The target was the SLAP domain-containing protein from Alkalibacillus, possibly a single domain of it.

Target sequence: MQRLMFEPKWDKTIADQDRKWIKAQFNQLIFADDSSIQFTILKHAYNHRNHLLVTVLIHNLSDQPVRLDSTIIDWANQATGTFTVPIDIQAKHSMPWTFIFTDYKTPIDEDDELVIRGWCKKS

Starting nanobody, numbered sequentially along the chain: QVQLVETGGGLVQAGGSLRLSCAASGRTSSLDAMAWFRQAPGTEREFVALINRGGGTAYADSVKGRFVISRDNDKNMAYLQMNSLKSEDTAIYYCGAELRRKGSRYVVKVSDFYWGQGTQVTVSS

Predicted complex (target, then binder):
């Protein structure tokens, strides 16, 4: 059974309404049989420097903890970046996270998938 | 814009079997997930089974081992084979579907579903 987790610093600082909203988004998800890392896009926004902030759920559908270290993530033809998530995502856990892309193409289409193009093995 | 029509509901004795069908029409080239939900009086609609375009499946714990979901992508059909039926399986069964431009998602968001009108399944003891 897939469970929701929060990164500890995120957990201490998130507003109650955002926590409730993320839980509601997670509870609408059905997890088909698979053993990969997958993403659900929750929302996107732009900061004052015009960087694209993409808030996702990172789903570890496998039976092993996973760390995203220097992991190349593409958002279709819209954006690409290399990211490190600072903790392990536990087996069968989903974790909210925000990726920041400095180069991207507009308009943004949230129906496009985030895909790992390259990644480091962990555990 | 997809339309879903459920068939195959009816009255069946406990321990019996029933097979539901869901036919999709309209923008069917974009179909990805097809799913069954059910709702008994006084309850919220609950998940039963899901199959995506790639054949990935999910089942509610209450139906695992008794129900089997399948699909025919060429005919835009999904099927629910229900075996070893119990009185607590009595409900209106709804077919739901999600549209995607391409690919098969293994983490499926229910809020994006289109729904059929439902078919009644009644299990007598």
């Amino acid at each position: 059974m897939q469970r929701l987790m929060f990164e500890p610093k995120w957990d201490k600082t998130i507003a109650d309404q955002d926590r409730k909203w993320i839980k509601a988004q997670f509870n609408q998800l059905i997890f088909a049989d698979d053993s990969s890392i997958q993403f659900t896009i929750l929302k996107h926004a732009y900061n004052h420097r015009n960087h694209l902030l993409v808030t996702v759920l990172i789903h570890n559908l496998s039976d092993q903890p996973v760390r995203l270290d220097s992991t190349i993530i593409d958002w279709a033809n819209q954006a690409t970046g290399t990211f490190t998530v600072p903790i392990d995502i536990q087996a069968k856990h989903s974790m909210p996270w925000t990726f920041i892309f400095t180069d991207y193409k507009t308009p943004i289409d949230e129906d496009d998938e985030l895909v790992i193009r390259g990644w480091c093995k962990k555990s | 814009q997809v339309q879903l029509v459920e068939t195959g509901g009816g009255l069946v004795q406990a321990g019996g079997s029933l097979r539901l069908s869901c036919a999709a029409s309209g923008r069917t080239s974009s179909l990805d997930a097809m799913a069954w939900f059910r709702q008994a009086p006084g309850t919220e609609r609950e998940f039963v089974a899901l199959i995506n375009r790639g054949g990935g499946t999910a089942y509610a714990d209450s139906v695992k081992g008794r129900f089997v979901i399948s699909r025919d992508n060429d005919k835009n059909m999904a099927y629910l084979q229900m075996n070893s039926l119990k009185s607590e399986d009595t409900a209106i069964y709804y077919c739901g579907a999600e549209l995607r431009r391409k690919g098969s998602r293994y983490v499926v968001k229910v809020s994006d579903f289109y729904w059929g009108q439902g078919t009644q399944v009644t299990v007598s003891s």

All structures and binding outcomes described here were predicted by computation, and none was measured.

The first mutant changed V to L at position 107 of the starting design, the initial reference. This CDR3 valine had packed against target L29, F31, H59 and L61. Binding-wise, the mutant was predicted to be severely impaired. No reliable complex was obtained, suggesting that this largely hydrophobic site fitted valine better than the longer leucine.

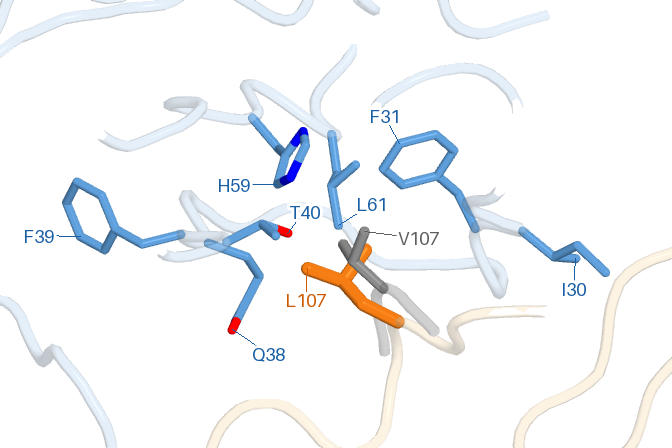
V to L at position 107 near target F31, H59 and L61, with the old side chain gray, the new one orange and target residues blue. Here and below, any dashes link polar atoms that lie close in one sampled model; some don't hold up in repeat predictions, and the text doesn't count them.

The second mutant combined R to K at position 105 with Y to A at position 106, both in CDR3. The arginine had grazed target D111 and E113, while the tyrosine had packed on target A32 and D34 and shared a backbone hydrogen bond with A32. Per the model, the pair probably enhanced recognition, and it became the reference. The lysine packed on target Q38 and E113, the alanine kept the tyrosine's contacts, and the binder backbone at 106 and 107 gained hydrogen bonds to Q38. Smaller side chains may have let the loop settle closer, although neither mutation was isolated.

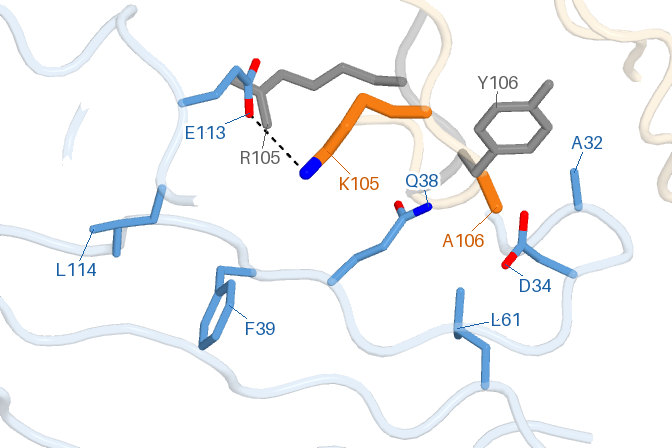
R to K at position 105 and Y to A at position 106, with target A32, D34, Q38 and E113.

Next came A to N at position 106 with F to L at position 113. The alanine had contacted target A32, D34 and Q38, whereas the CDR3 phenylalanine had no consistent partner on the target. This mutant was predicted to bind far less strongly. It had no dependable pose, so contacts could not explain the loss.

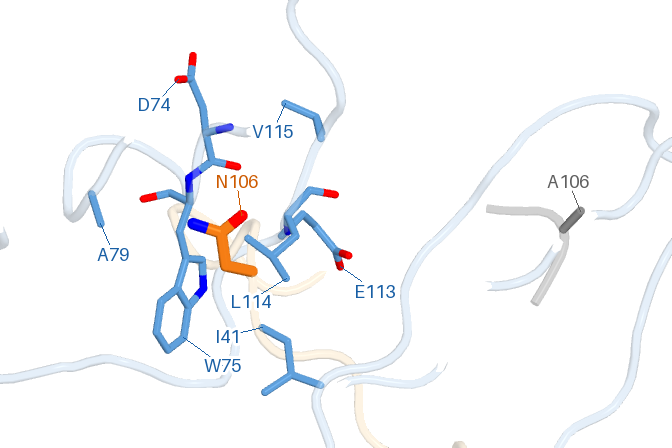
A to N at position 106, overlaid on the reference pose, with target I41, W75 and E113.

The fourth mutant carried K to T at position 105, where lysine had packed on target Q38 and E113, and A to V at position 106, beside target A32, D34 and Q38. Predicted binding was greatly impaired. The threonine made no lasting contact, while the valine kept the backbone bond to A32. Binder R101 and K102 gained salt bridges to target D111 and D112, but binder R100 lost its bridge to E113, and binder V107 its bond to Q38 and packing on L61. The shorter threonine, the branched valine or both may have shifted the loop.

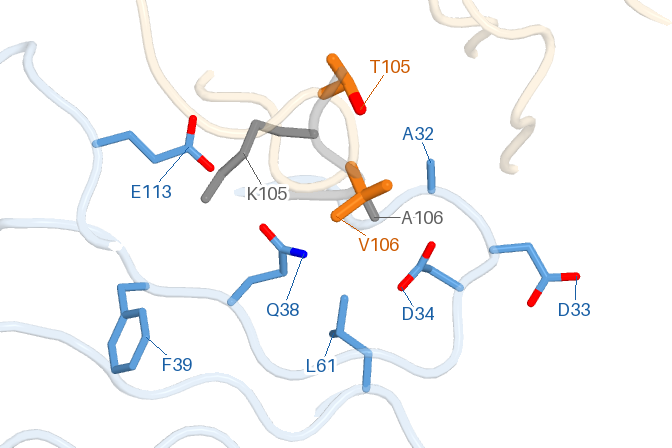
K to T at position 105 and A to V at position 106, with target D34, Q38 and E113.

In CDR2, G to R at position 56 replaced a glycine that had only brushed target A32 and D33. Per the model, recognition was probably left about the same, and the reference was retained. The arginine packed on D33 and formed a salt bridge with target D34. Binder V110 gained packing on target Q28, while binder A106 lost packing on A32. Solvent exposure may have limited the value of the new charge pair.

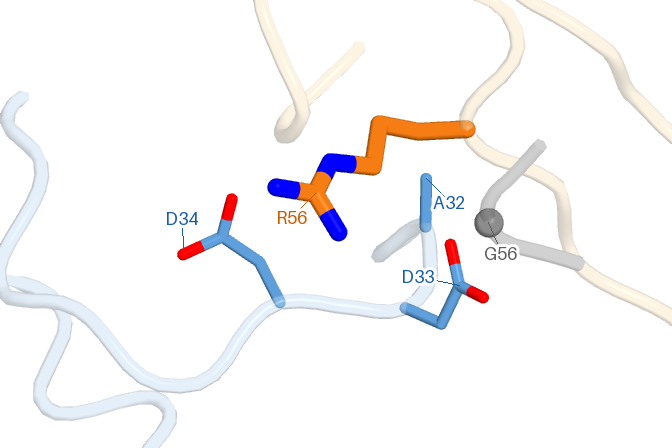
G to R at position 56, with target A32, D33 and D34.

The sixth mutant paired T to S at position 57 in CDR2 with V to L at position 108 in CDR3. The original residues had formed backbone hydrogen bonds with target D33 and I30, respectively. The mutant was expected to bind much less strongly. No convincing pose emerged. Both replaced residues were beta-branched, a shape that favors extended backbones and might have supported these bonds.

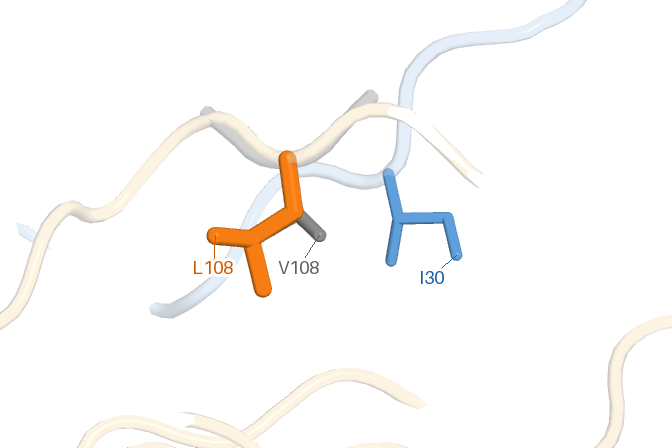
V to L at position 108, with target I30.

G to H at position 56 was then combined with V to I at position 107. The glycine had lain lightly against target A32 and D33, and the valine had packed on target L29, F31, Q38, H59 and L61. In the prediction, binding was strongly impaired. The histidine packed on D33 and the isoleucine kept the valine's neighbors, but the bonds from the binder backbone at 106 and 107 to Q38 disappeared. Salt bridges shifted as in the fourth mutant. The larger isoleucine may have displaced the loop, though the histidine could also have contributed.

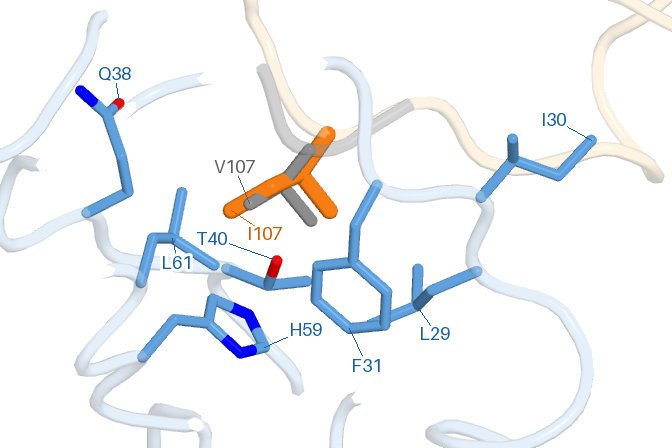
V to I at position 107, with target L29, F31, Q38, H59 and L61.

The eighth mutant joined V to I at position 107 with V to N at position 108. The former valine had occupied the site around target F31, and the latter had paired with the backbone of target I30. Per the model, recognition was probably severely impaired. The complex could not be placed reliably. Crowding at 107 or a polar residue less suited to an extended backbone at 108 were possible causes.

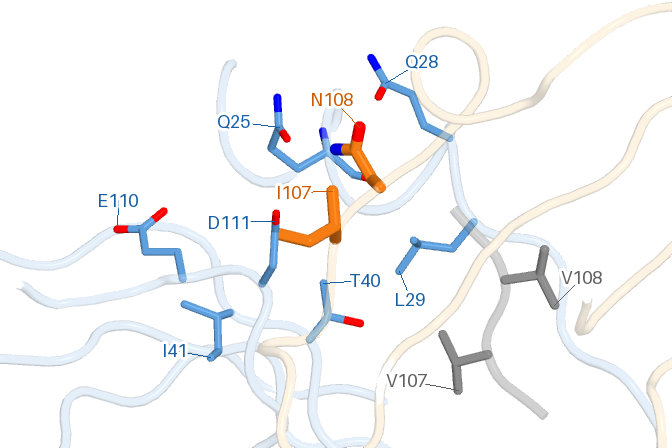
V to I at position 107 and V to N at position 108, overlaid on the reference pose, with target Q28, L29 and T40.

The ninth mutant changed only A to P at position 106, where alanine had packed on target A32 and D34 and bonded through its backbone to A32 and target Q38. It was predicted to bind more strongly and became the reference. The proline kept the bond to A32 and packed on D34, Q38 and target L61, a contact that binder V107 gave up. The bonds from both positions to Q38 vanished, so they were evidently dispensable. The ring may have compensated by stiffening the loop and supplying compact nonpolar surface.

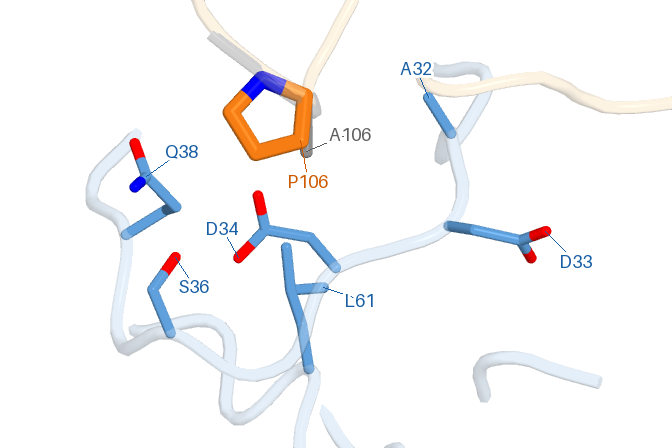
A to P at position 106, with target A32, D34, Q38 and L61.

K to Q at position 102 was tested with V to A at position 107. The CDR3 lysine had skimmed target E113, and the valine had packed on target L29, F31, Q38 and H59. Binding-wise, the modelled mutant was impaired. The glutamine only grazed target D112 and E113, and the alanine retained F31 alone. An underfilled site was a likely cause, though removing positive charge beside an acidic loop may also have mattered.

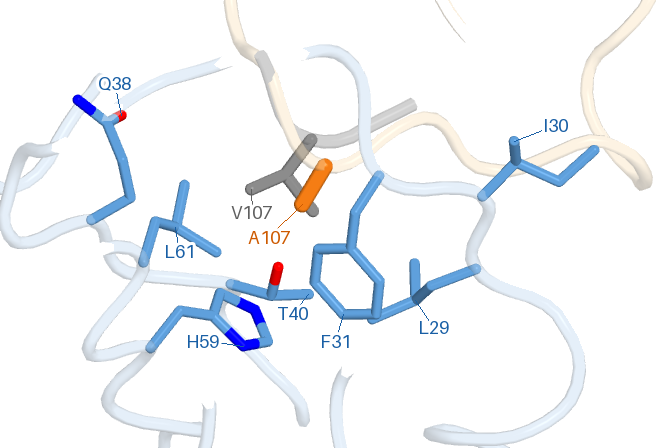
V to A at position 107, with target L29, F31, Q38 and H59.

R to G at position 100 replaced a CDR3 arginine that had formed a salt bridge with target E113. Per the model, this probably impaired recognition. The glycine made no persistent contact, and binder K105 lost a hydrogen bond to the backbone of target F39. The arginine had plausibly both matched the local negative charge and steadied the loop.

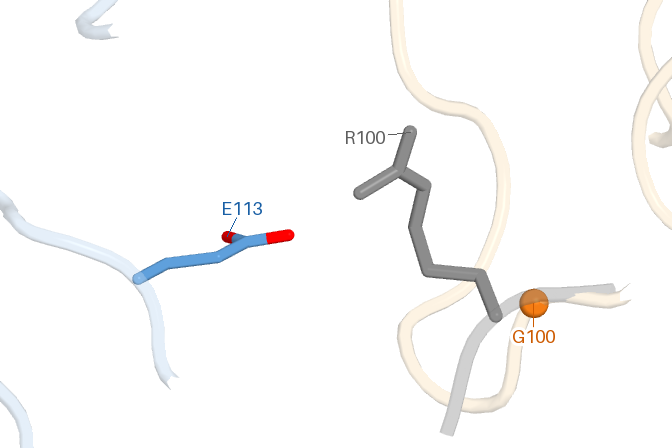
R to G at position 100, with target E113.

The twelfth mutant introduced P to Y at position 106 and V to Y at position 107. The proline had packed on target D34, Q38 and L61, and the valine on target L29, F31, Q38 and H59. Binding was predicted to be far weaker. Binder Y106 lost L61, whereas binder Y107 additionally reached target F39 and T40 and bonded to the F39 backbone. Binder V108 also gained packing on target I30. These added contacts did not explain the outcome, but the bulky rings may have strained the fit.

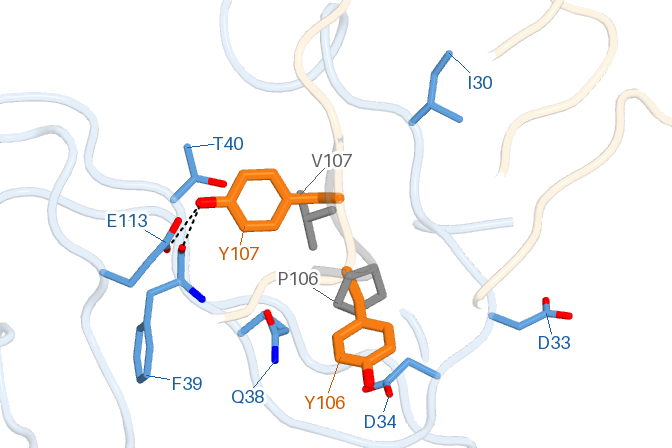
P to Y at position 106 and V to Y at position 107, with target D34, Q38, F39 and T40.

L to M at position 50 in CDR2 was combined with K to L at position 109 in CDR3. The leucine had packed on target I30 and the lysine on target L29. Computed binding was heavily impaired. No trustworthy pose was found, leaving it unclear whether the more flexible methionine or the loss of the lysine was responsible.

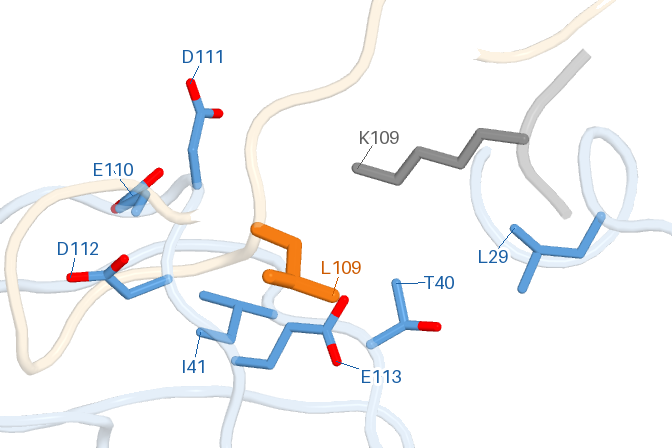
K to L at position 109, overlaid on the reference pose, with target L29, T40 and D111.

The fourteenth mutant carried T to R at position 57 and A to E at position 58, both in CDR2. The threonine had paired with the backbone of target D33, and the alanine had lightly touched target I30, F31 and A32. Per the model, recognition was probably greatly impaired. No stable placement resulted. A glutamate beside nonpolar residues and near acidic D33 may have been unfavorable, but its effect was not separated from the arginine's.

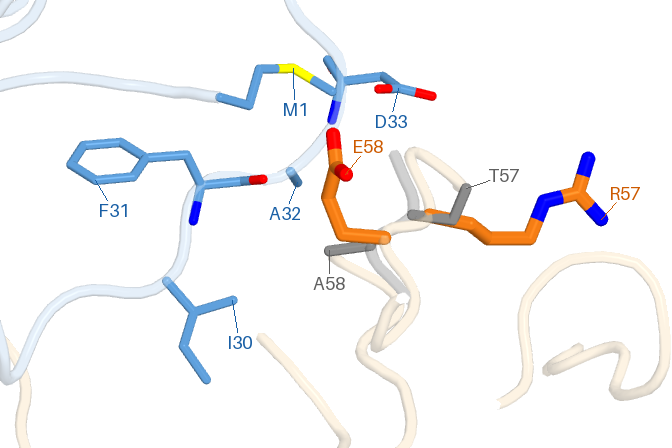
T to R at position 57 and A to E at position 58, overlaid on the reference pose, with target I30, F31, A32 and D33.

G to S at position 56 was paired with T to Y at position 57. The glycine had grazed target A32 and D33, and the threonine had bonded to the D33 backbone. The mutant was predicted to bind more strongly and became the reference. The tyrosine preserved that bond, so threonine was not required, and the serine added only a faint contact with target D34. The contacts offered little explanation for the gain, and neither mutation could be credited alone.

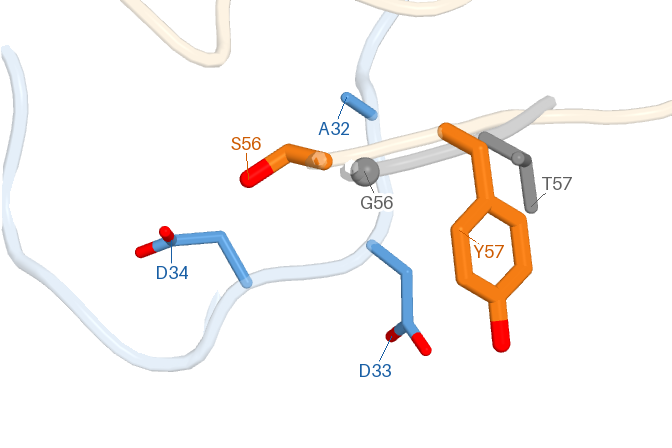
G to S at position 56 and T to Y at position 57, with target A32, D33 and D34.

This mutant was the best design overall, carrying S56, Y57, K105 and P106. Its interface was modelled with confidence, and its predicted binding was far better than that of the starting nanobody.

Final sequence: QVQLVETGGGLVQAGGSLRLSCAASGRTSSLDAMAWFRQAPGTEREFVALINRGGSYAYADSVKGRFVISRDNDKNMAYLQMNSLKSEDTAIYYCGAELRRKGSKPVVKVSDFYWGQGTQVTVSS

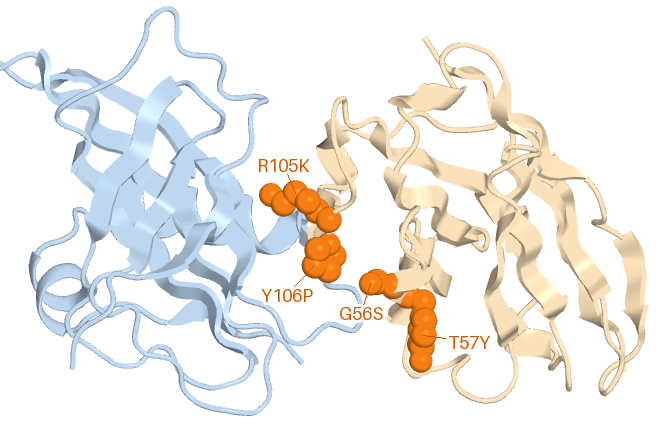
The final complex, with the target pale blue, the binder pale orange and side chains differing from the start as orange spheres.

The predictions favored a binder that followed the target backbone, with binder positions 110, 108, 106 and 57 hydrogen-bonded to target Q28, I30, A32 and D33, respectively. Hydrophobic binder residues F37, F47, L50 and V110 covered target I30, and binder K109 lay against target L29. In the binder, position 107 favored valine, since every mutant with a larger or smaller residue there fared worse, and position 106 favored compact proline over alanine. Long basic side chains at binder positions 100, 101, 102 and 105 suited the acidic target loop containing D109, D112 and E113. Serine at 56 and tyrosine at 57 were favored as a pair.

The predictions argued against resizing binder V107 or removing binder R100 and, less certainly because the mutations came in pairs, against replacing binder V108, shortening binder K105 or placing an acid at binder position 58. Added contacts alone did not ensure better predicted binding.